Redesigning a nanobody against a charged and greasy helical face of phosphoribosyl-ATP pyrophosphatase

The target is phosphoribosyl-ATP pyrophosphatase from a bacterium, and the site poses a mixed chemical problem. Acidic side chains line one part of its helical surface, aliphatic and aromatic side chains form another, and a polar loop borders both. A binder must answer negative charge in one place and bury grease in another, without the two demands spoiling each other. The binder here is a nanobody, and both chains are numbered sequentially from their first residue. Every structure and every change in binding described below is computed by a model; none has been measured.

Target sequence: MKMTVYEEIFEVIKQRKADFENGTSQENSYTCYLFEKGVDKICKKIGEEATETVIAAKNNDNDELKNEINDLLYHIMVLCANQGLDWSEVEKVLEERNEKIGNLKKFHTVDKNT
Starting nanobody sequence: EVQLVESGGGLVQAGDSLRLSCTASGRSIGPSNVAWFRQAPGKEREFVSVIKRVVGKTDYADSVRGRFSISADSAKNTVYLQMNSLKPEDTAVYYCAVDRSMFITNPEDPGSYEHWGQGTQVTVSS

Here is the predicted structure of the unmutated complex.
């Protein structure tokens, strides 16, 4: 199955975390830099990107808004990896909520992975 | 809102080294692609180098490969271009540019970049 863009990004993030943990951090990687600085820096970046998202929305600037949303999601994914939380676990919460909605039936199939 | 400021240009002799800096203000450029372009008088703006900061990968135009090196300092929100073994052909205004996608596909295309600095002049005399 074809991976989504978010799954591809998270795989890169996991690779940079492994590099950091093994002492082989990519010197020019912002992702490795975030793991080196740790949870306080990552959370600070999440707050900053969330604020920029609000500003872009209030300015009615959809080009900037989509960029700020993606920056926010990237830093949230870095936080997930820093805490040992796989992105699939986050997705599973929503999948489980969808399966509990009334009589709404979906095939939960293994025919897609991505 | 993102403002890019290049610095470090000047007049040097062939064979000398020079280091350019591109510092971003207003917003962090951490998860971005940052490139250097240059434009000589009467010529089109040409690609020099790119750093893909999420992954930490770099690339260079063939004309500068082996002589120029691009790097980043995330704490200072700054990207550097180290230029060694300078030649008169390297004379140009050097611009830094930022693209905020995670996976840039056409880093050599100036149209891929949404924010540009004002440029810094590099002049290499023979």

In the starting model, the binder's R27 (CDR1) and R100 (CDR3) form salt bridges with the target's acidic residues: both reach E68 and D71, R27 also E49, and R100 also E64. The binder's P31 lies against the target's Y30, Y74 and H75. In CDR2, R53 pairs backbone to backbone with the target's Y30, and the backbone of V54 hydrogen-bonds to S29 and T31. In CDR3, M102 and F103 cover the target's I9, with Y74, E8 and V12 around them.

The first trial combines P31R + G56R + F103W. Once P31R + G56R + F103W is in the sequence, predicted affinity will be much lower, and the baseline stays as it was. P31 touches the target's Y30, Y74 and H75, G56 grazes N28 and S29, and F103 covers E8, I9 and V12. With the changes, the model finds no dependable placement for the complex, so there are no new contacts to read. All three side chains grow, and crowding is a plausible reason, but the trial cannot say which one matters.

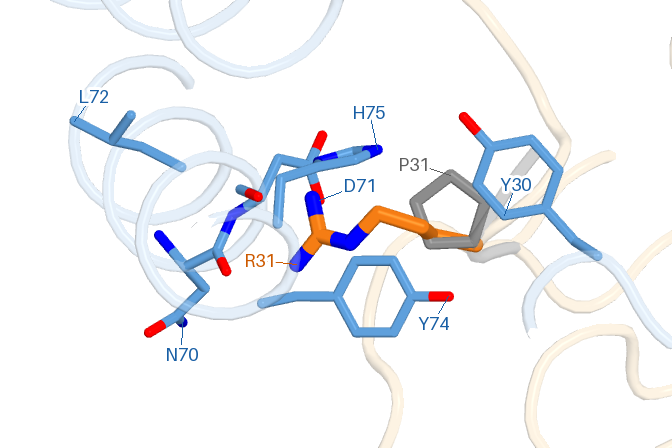
Close-up of P31R from the first trial, laid onto the earlier design's pose, with the old side chain gray, the new one orange and target residues including Y30, Y74 and H75 blue. These views use one predicted model apiece and draw its polar contacts as dashes; some don't hold up in repeat predictions, and the text doesn't count them.

The second trial makes P31G + V55I + E114D. Here P31G + V55I + E114D lowers predicted binding by a large margin, and the baseline is kept. Glycine removes the side chain that P31 lays on the target's Y30, Y74 and H75. V55 in CDR2 lightly touches V12, R16, Q26 and S29, and E114 in CDR3 brushes N67. The pose is again unreliable. Losing the proline surface may contribute, though the three changes are not separated.

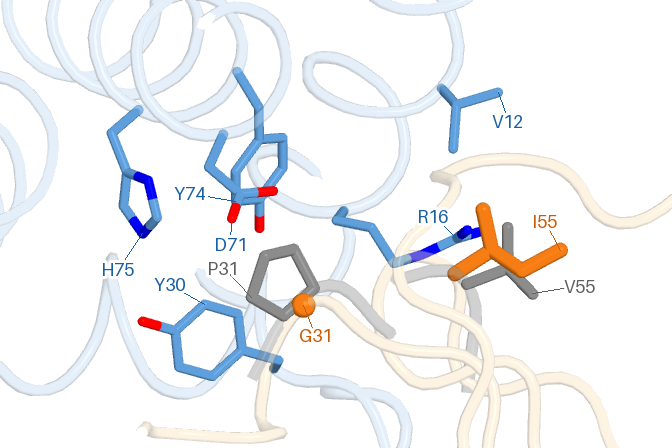
Close-up of V55I and P31G, with target residues including V12, R16, Y30, Y74 and H75.

The third trial is the single change R27K, in CDR1. I'd call R27K neutral for binding the target, as far as the model can tell, and it is not carried forward. R27 bridges the target's E49, E68 and D71; K27 bridges E52, E64 and E68 instead. The positive charge is kept and finds other acidic partners, which probably explains the even result.

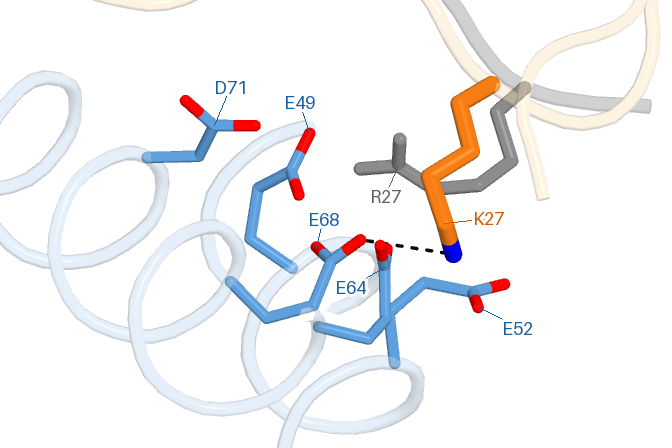
Close-up of R27K, with target residues E49, E52, E64, E68 and D71.

The fourth trial joins P31F + V54I + E114D. Once P31F + V54I + E114D is in the sequence, affinity is expected to be much lower, so the baseline does not move. Phenylalanine could in principle stack on the target's Y30, Y74 and H75, where P31 rests, and isoleucine keeps V54 greasy beside Y74. Yet no trustworthy pose emerges. The larger ring at 31 may not fit, but this set cannot isolate it.

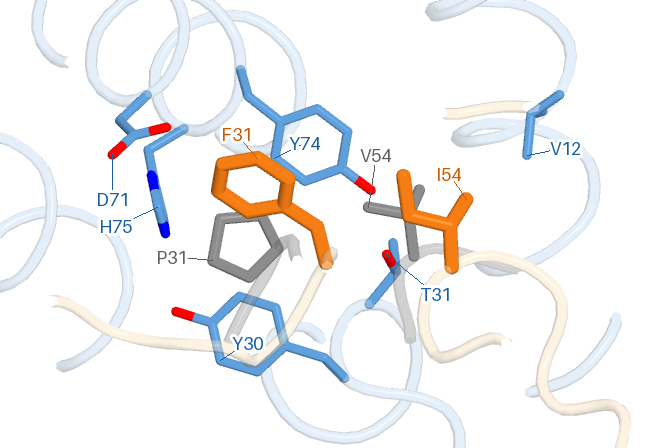
Close-up of P31F and V54I, with target residues including V12, Y30, T31, Y74 and H75.

The fifth trial tests G30Y + P31D + R100K. Here G30Y + P31D + R100K lowers predicted binding sharply, and the baseline stands. The binder's G30 grazes the target's Y30, next to the surface covered by P31, while R100 bridges E64, E68 and D71 and lies on N67. Lysine keeps the charge at 100, but aspartate brings a negative charge to a site rich in acids. That is a likely handicap, though the pose is lost and the blame stays shared.

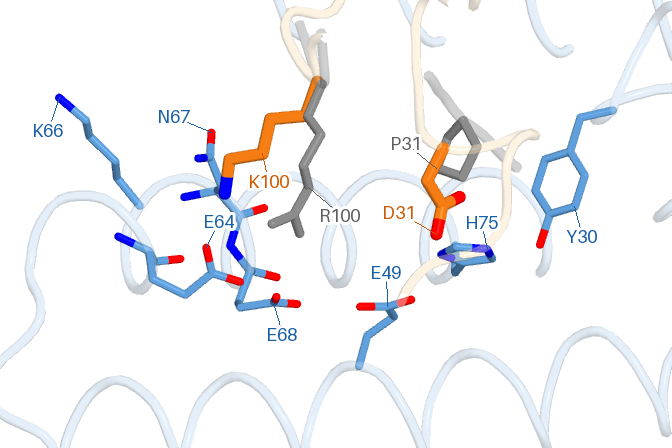
Close-up of P31D and R100K, laid onto the earlier design's pose, with target residues including Y30, E64, N67, E68 and H75.

The sixth trial makes R53K + M102L + F103L. I'd call R53K + M102L + F103L a predicted winner for binding the target, and all three enter the baseline. K53 keeps the backbone pairing with the target's Y30 and still lies against it. L102 keeps M102's contacts with I9 and Y74. L103 touches only I9, where F103 also reached E8 and V12, and R27 loses its bridge to D71. The contacts shrink rather than grow, so they do not explain the gain.

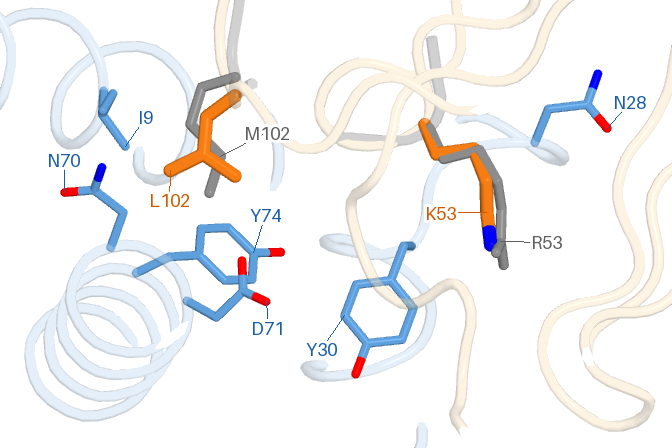
Close-up of R53K and M102L, with target residues including I9, Y30, N70 and Y74.

The seventh trial places I51Y + K53H + G56F in CDR2. Once I51Y + K53H + G56F is in the sequence, predicted affinity will be far lower, and the baseline is unchanged. I51 sits on the target's N28, K53 pairs with Y30, and G56 skims N28 and S29. None of these contacts can be followed, because the new pose is not dependable. Two added aromatic rings may overfill this loop-facing edge, but the trial does not show which change does the harm.

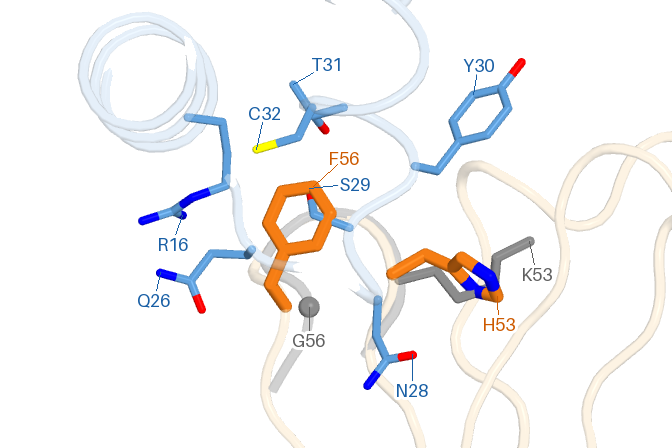
Close-up of K53H and G56F, laid onto the earlier design's pose, with target residues including N28, S29, Y30 and T31.

The eighth trial is V55S alone, also in CDR2. Here V55S raises predicted binding, and serine joins the baseline. V55 lies against the target's V12; S55 makes only light contact with V12, R16, Q26 and S29. Elsewhere P31 gains contact with H75, while R27 loses E52. A small polar side chain may suit these mixed surroundings better than a greasy one.

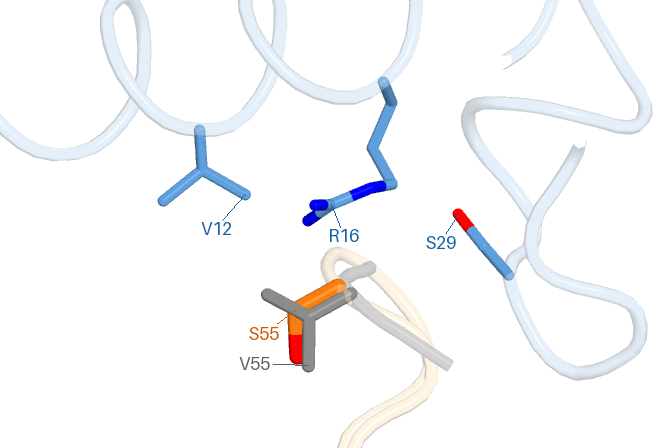
Close-up of V55S, with target residues V12, R16 and S29.

The ninth trial combines V54I + K57S + I104L. I'd call V54I + K57S + I104L a winner for binding the target in the model's estimate, and the baseline takes all three. I54 keeps the backbone hydrogen bonds to S29 and T31 and the contact with Y74, and adds V12. Positions 57 in CDR2 and 104 in CDR3 have no steady target contact before or after. L103 gains V5 while L102 loses Y74. The extra greasy contact at 54 may help, but the gain belongs to the set.

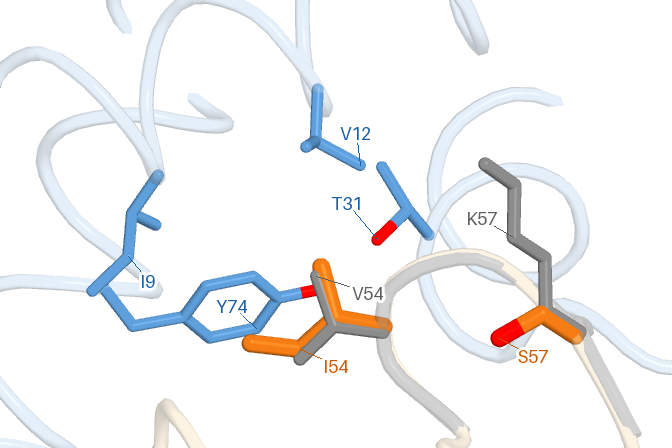
Close-up of V54I and K57S, with target residues I9, V12, T31 and Y74.

The tenth trial makes G30A + P31A + R100P. Once G30A + P31A + R100P is in the sequence, affinity is predicted to be much lower, and the baseline holds. A30 now presses on the target's Y30, A31 keeps Y30 and Y74 but loses H75, and P100 keeps only N67. All of R100's salt bridges to E64, E68 and D71 disappear, because proline carries no charge. That is a likely part of the loss, alongside K53's contact with Y30 and I54's with V12, which also go.

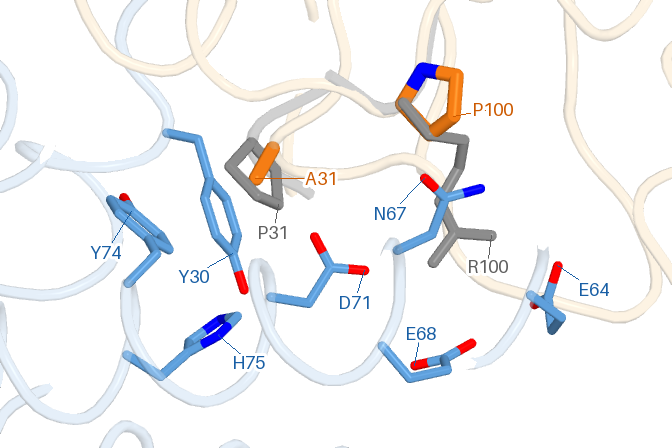
Close-up of P31A and R100P, with target residues including Y30, E64, N67, E68, D71 and H75.

The eleventh trial is G30L alone, in CDR1. Here G30L lowers predicted binding by a wide margin, and glycine remains in the baseline. G30 only grazes the target's Y30, whereas L30 lies firmly on it. In exchange, K53 loses its side-chain contact with Y30, and the framework residue A75 loses Y33. The bulkier side chain probably displaces neighbors that were already well placed.

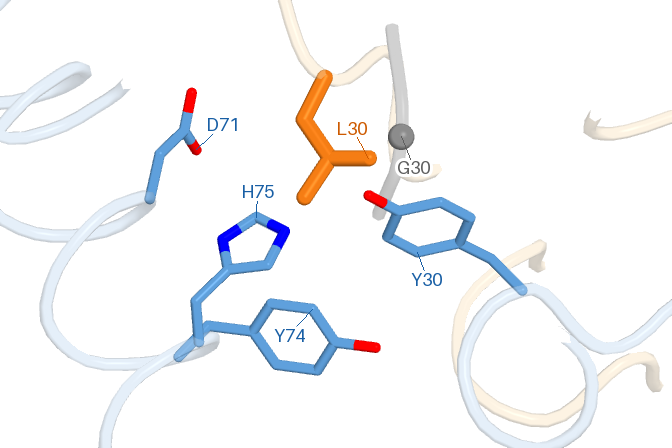
Close-up of G30L, with target residues Y30, D71, Y74 and H75.

The twelfth trial joins P31G + S55L + L103F. I'd call P31G + S55L + L103F a clear loser for binding the target, by prediction, and none is kept. G31 merely grazes Y30, losing Y74 and H75. L55 gains V12 and keeps its backbone hydrogen bond to R16, while F103 holds V5 and I9 but drops E8. I54 also loses V12. The stripped surface at 31 is a plausible weakness, but the three effects remain entangled.

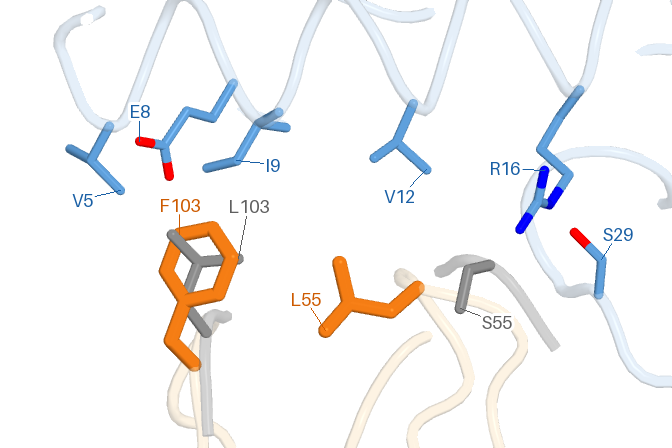
Close-up of L103F and S55L, with target residues including V5, E8, I9, V12 and R16.

The thirteenth trial is S55D alone. Once S55D is in the sequence, predicted affinity will be lower, though not drastically, and serine stays. The backbone of S55 hydrogen-bonds to the target's R16; D55 rests against R16 without that bond. A75 also loses Y33, and L102 loses N70. Opposite charges at 55 and R16 should attract, but that attraction apparently does not repay the lost contacts.

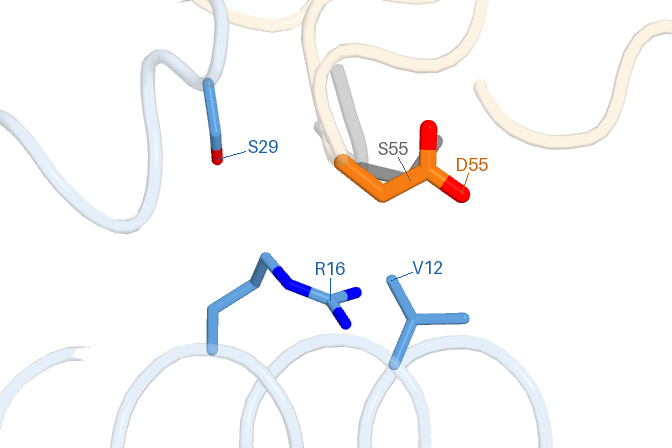
Close-up of S55D, with target residues V12, R16 and S29.

The fourteenth trial is I54Q alone. Here I54Q lowers predicted binding strongly, and isoleucine stays. I54 lies on V12 and Y74, with backbone hydrogen bonds to S29 and T31. Q54 gains hydrogen bonds to R16, T31 and Y74 but gives up V12, and R100 loses its bridge to E68. A polar side chain is probably a poor substitute for grease here, even with new hydrogen bonds.

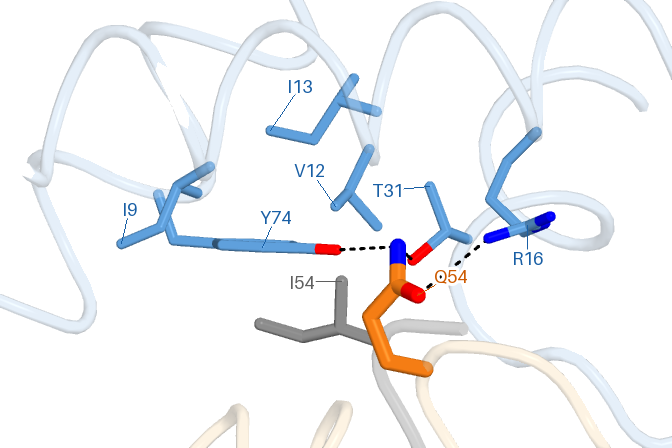
Close-up of I54Q, with target residues including V12, R16, T31 and Y74.

The fifteenth trial is I54F alone. I'd call I54F a decided loser for binding the target, on the model's evidence, and the baseline keeps isoleucine. F54 touches I9, V12, I13 and Y74 and retains the backbone hydrogen bonds, so its own contacts increase. However, A75 loses Y33, L102 loses N70 and L103 loses V5. The ring is probably too large to sit here without disturbing its neighbors.

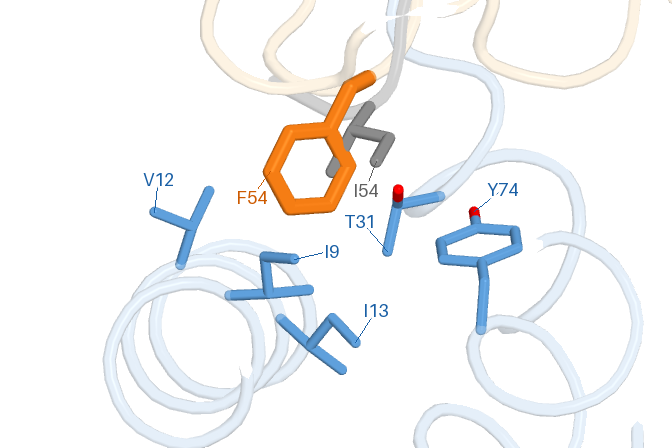
Close-up of I54F, with target residues I9, V12, I13, T31 and Y74.

The sixteenth trial combines S55N + G56D + R100T. Once S55N + G56D + R100T is in the sequence, affinity is expected to be far lower, and the baseline is retained. S55 bonds through its backbone to R16, G56 skims N28 and S29, and R100 bridges E64, E68 and D71. Threonine has no charge with which to replace those bridges, a likely cost, but the pose is unreliable and the changes are not separated.

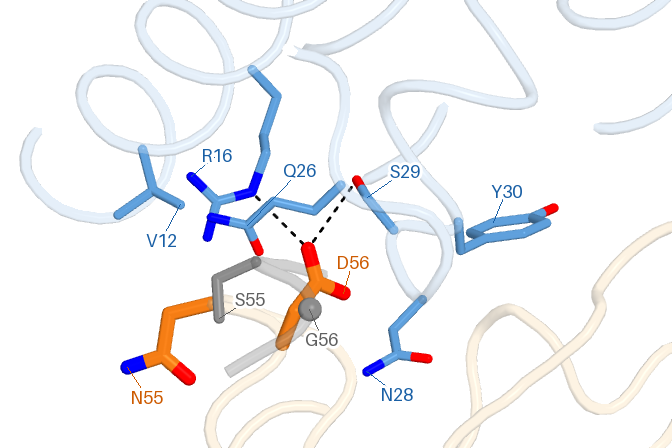
Close-up of G56D and S55N, with target residues including R16, Q26, N28 and S29.

The best design is therefore the one reached in the ninth trial, carrying R53K, V54I, V55S, K57S, M102L, F103L and I104L. Its predicted binding is far better than the start's, and its modelled interface is confident.

Final nanobody sequence: EVQLVESGGGLVQAGDSLRLSCTASGRSIGPSNVAWFRQAPGKEREFVSVIKKISGSTDYADSVRGRFSISADSAKNTVYLQMNSLKPEDTAVYYCAVDRSLLLTNPEDPGSYEHWGQGTQVTVSS

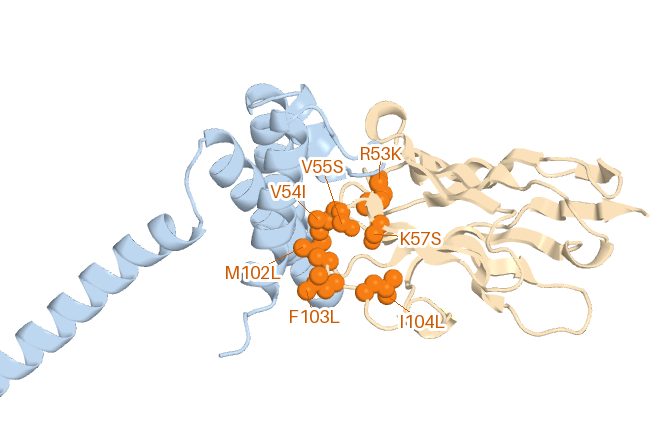
The whole final complex, target pale blue and binder pale orange, with the side chains that differ from the start shown as orange spheres.

For this target, the predictions favor positive charge at binder positions 27 and 100, facing the acids E49, E64, E68 and D71. At 27, lysine serves about as well as arginine. At 100, every replacement came in a losing group, lysine included, so keeping arginine is the cautious choice. Position 54 wants a mid-sized aliphatic side chain against V12 and Y74: glutamine and phenylalanine each fail there alone, while isoleucine appears in both a losing and a winning group. Position 55 favors small, uncharged serine over valine or aspartate. Position 30 favors glycine over leucine, and alanine and tyrosine fared no better in groups. Proline at 31 covers Y30, Y74 and H75, and every group that replaced it lost, though no trial tests it alone. Leucines at 102 and 103, facing I9, and lysine at 53, beside Y30, arrived together in a winning set, so their separate worth is unknown. What the predictions advise against is bulk at 30 or 54, and judging a change by its own new contacts alone: several losing changes gain contacts where they sit while their neighbors lose theirs.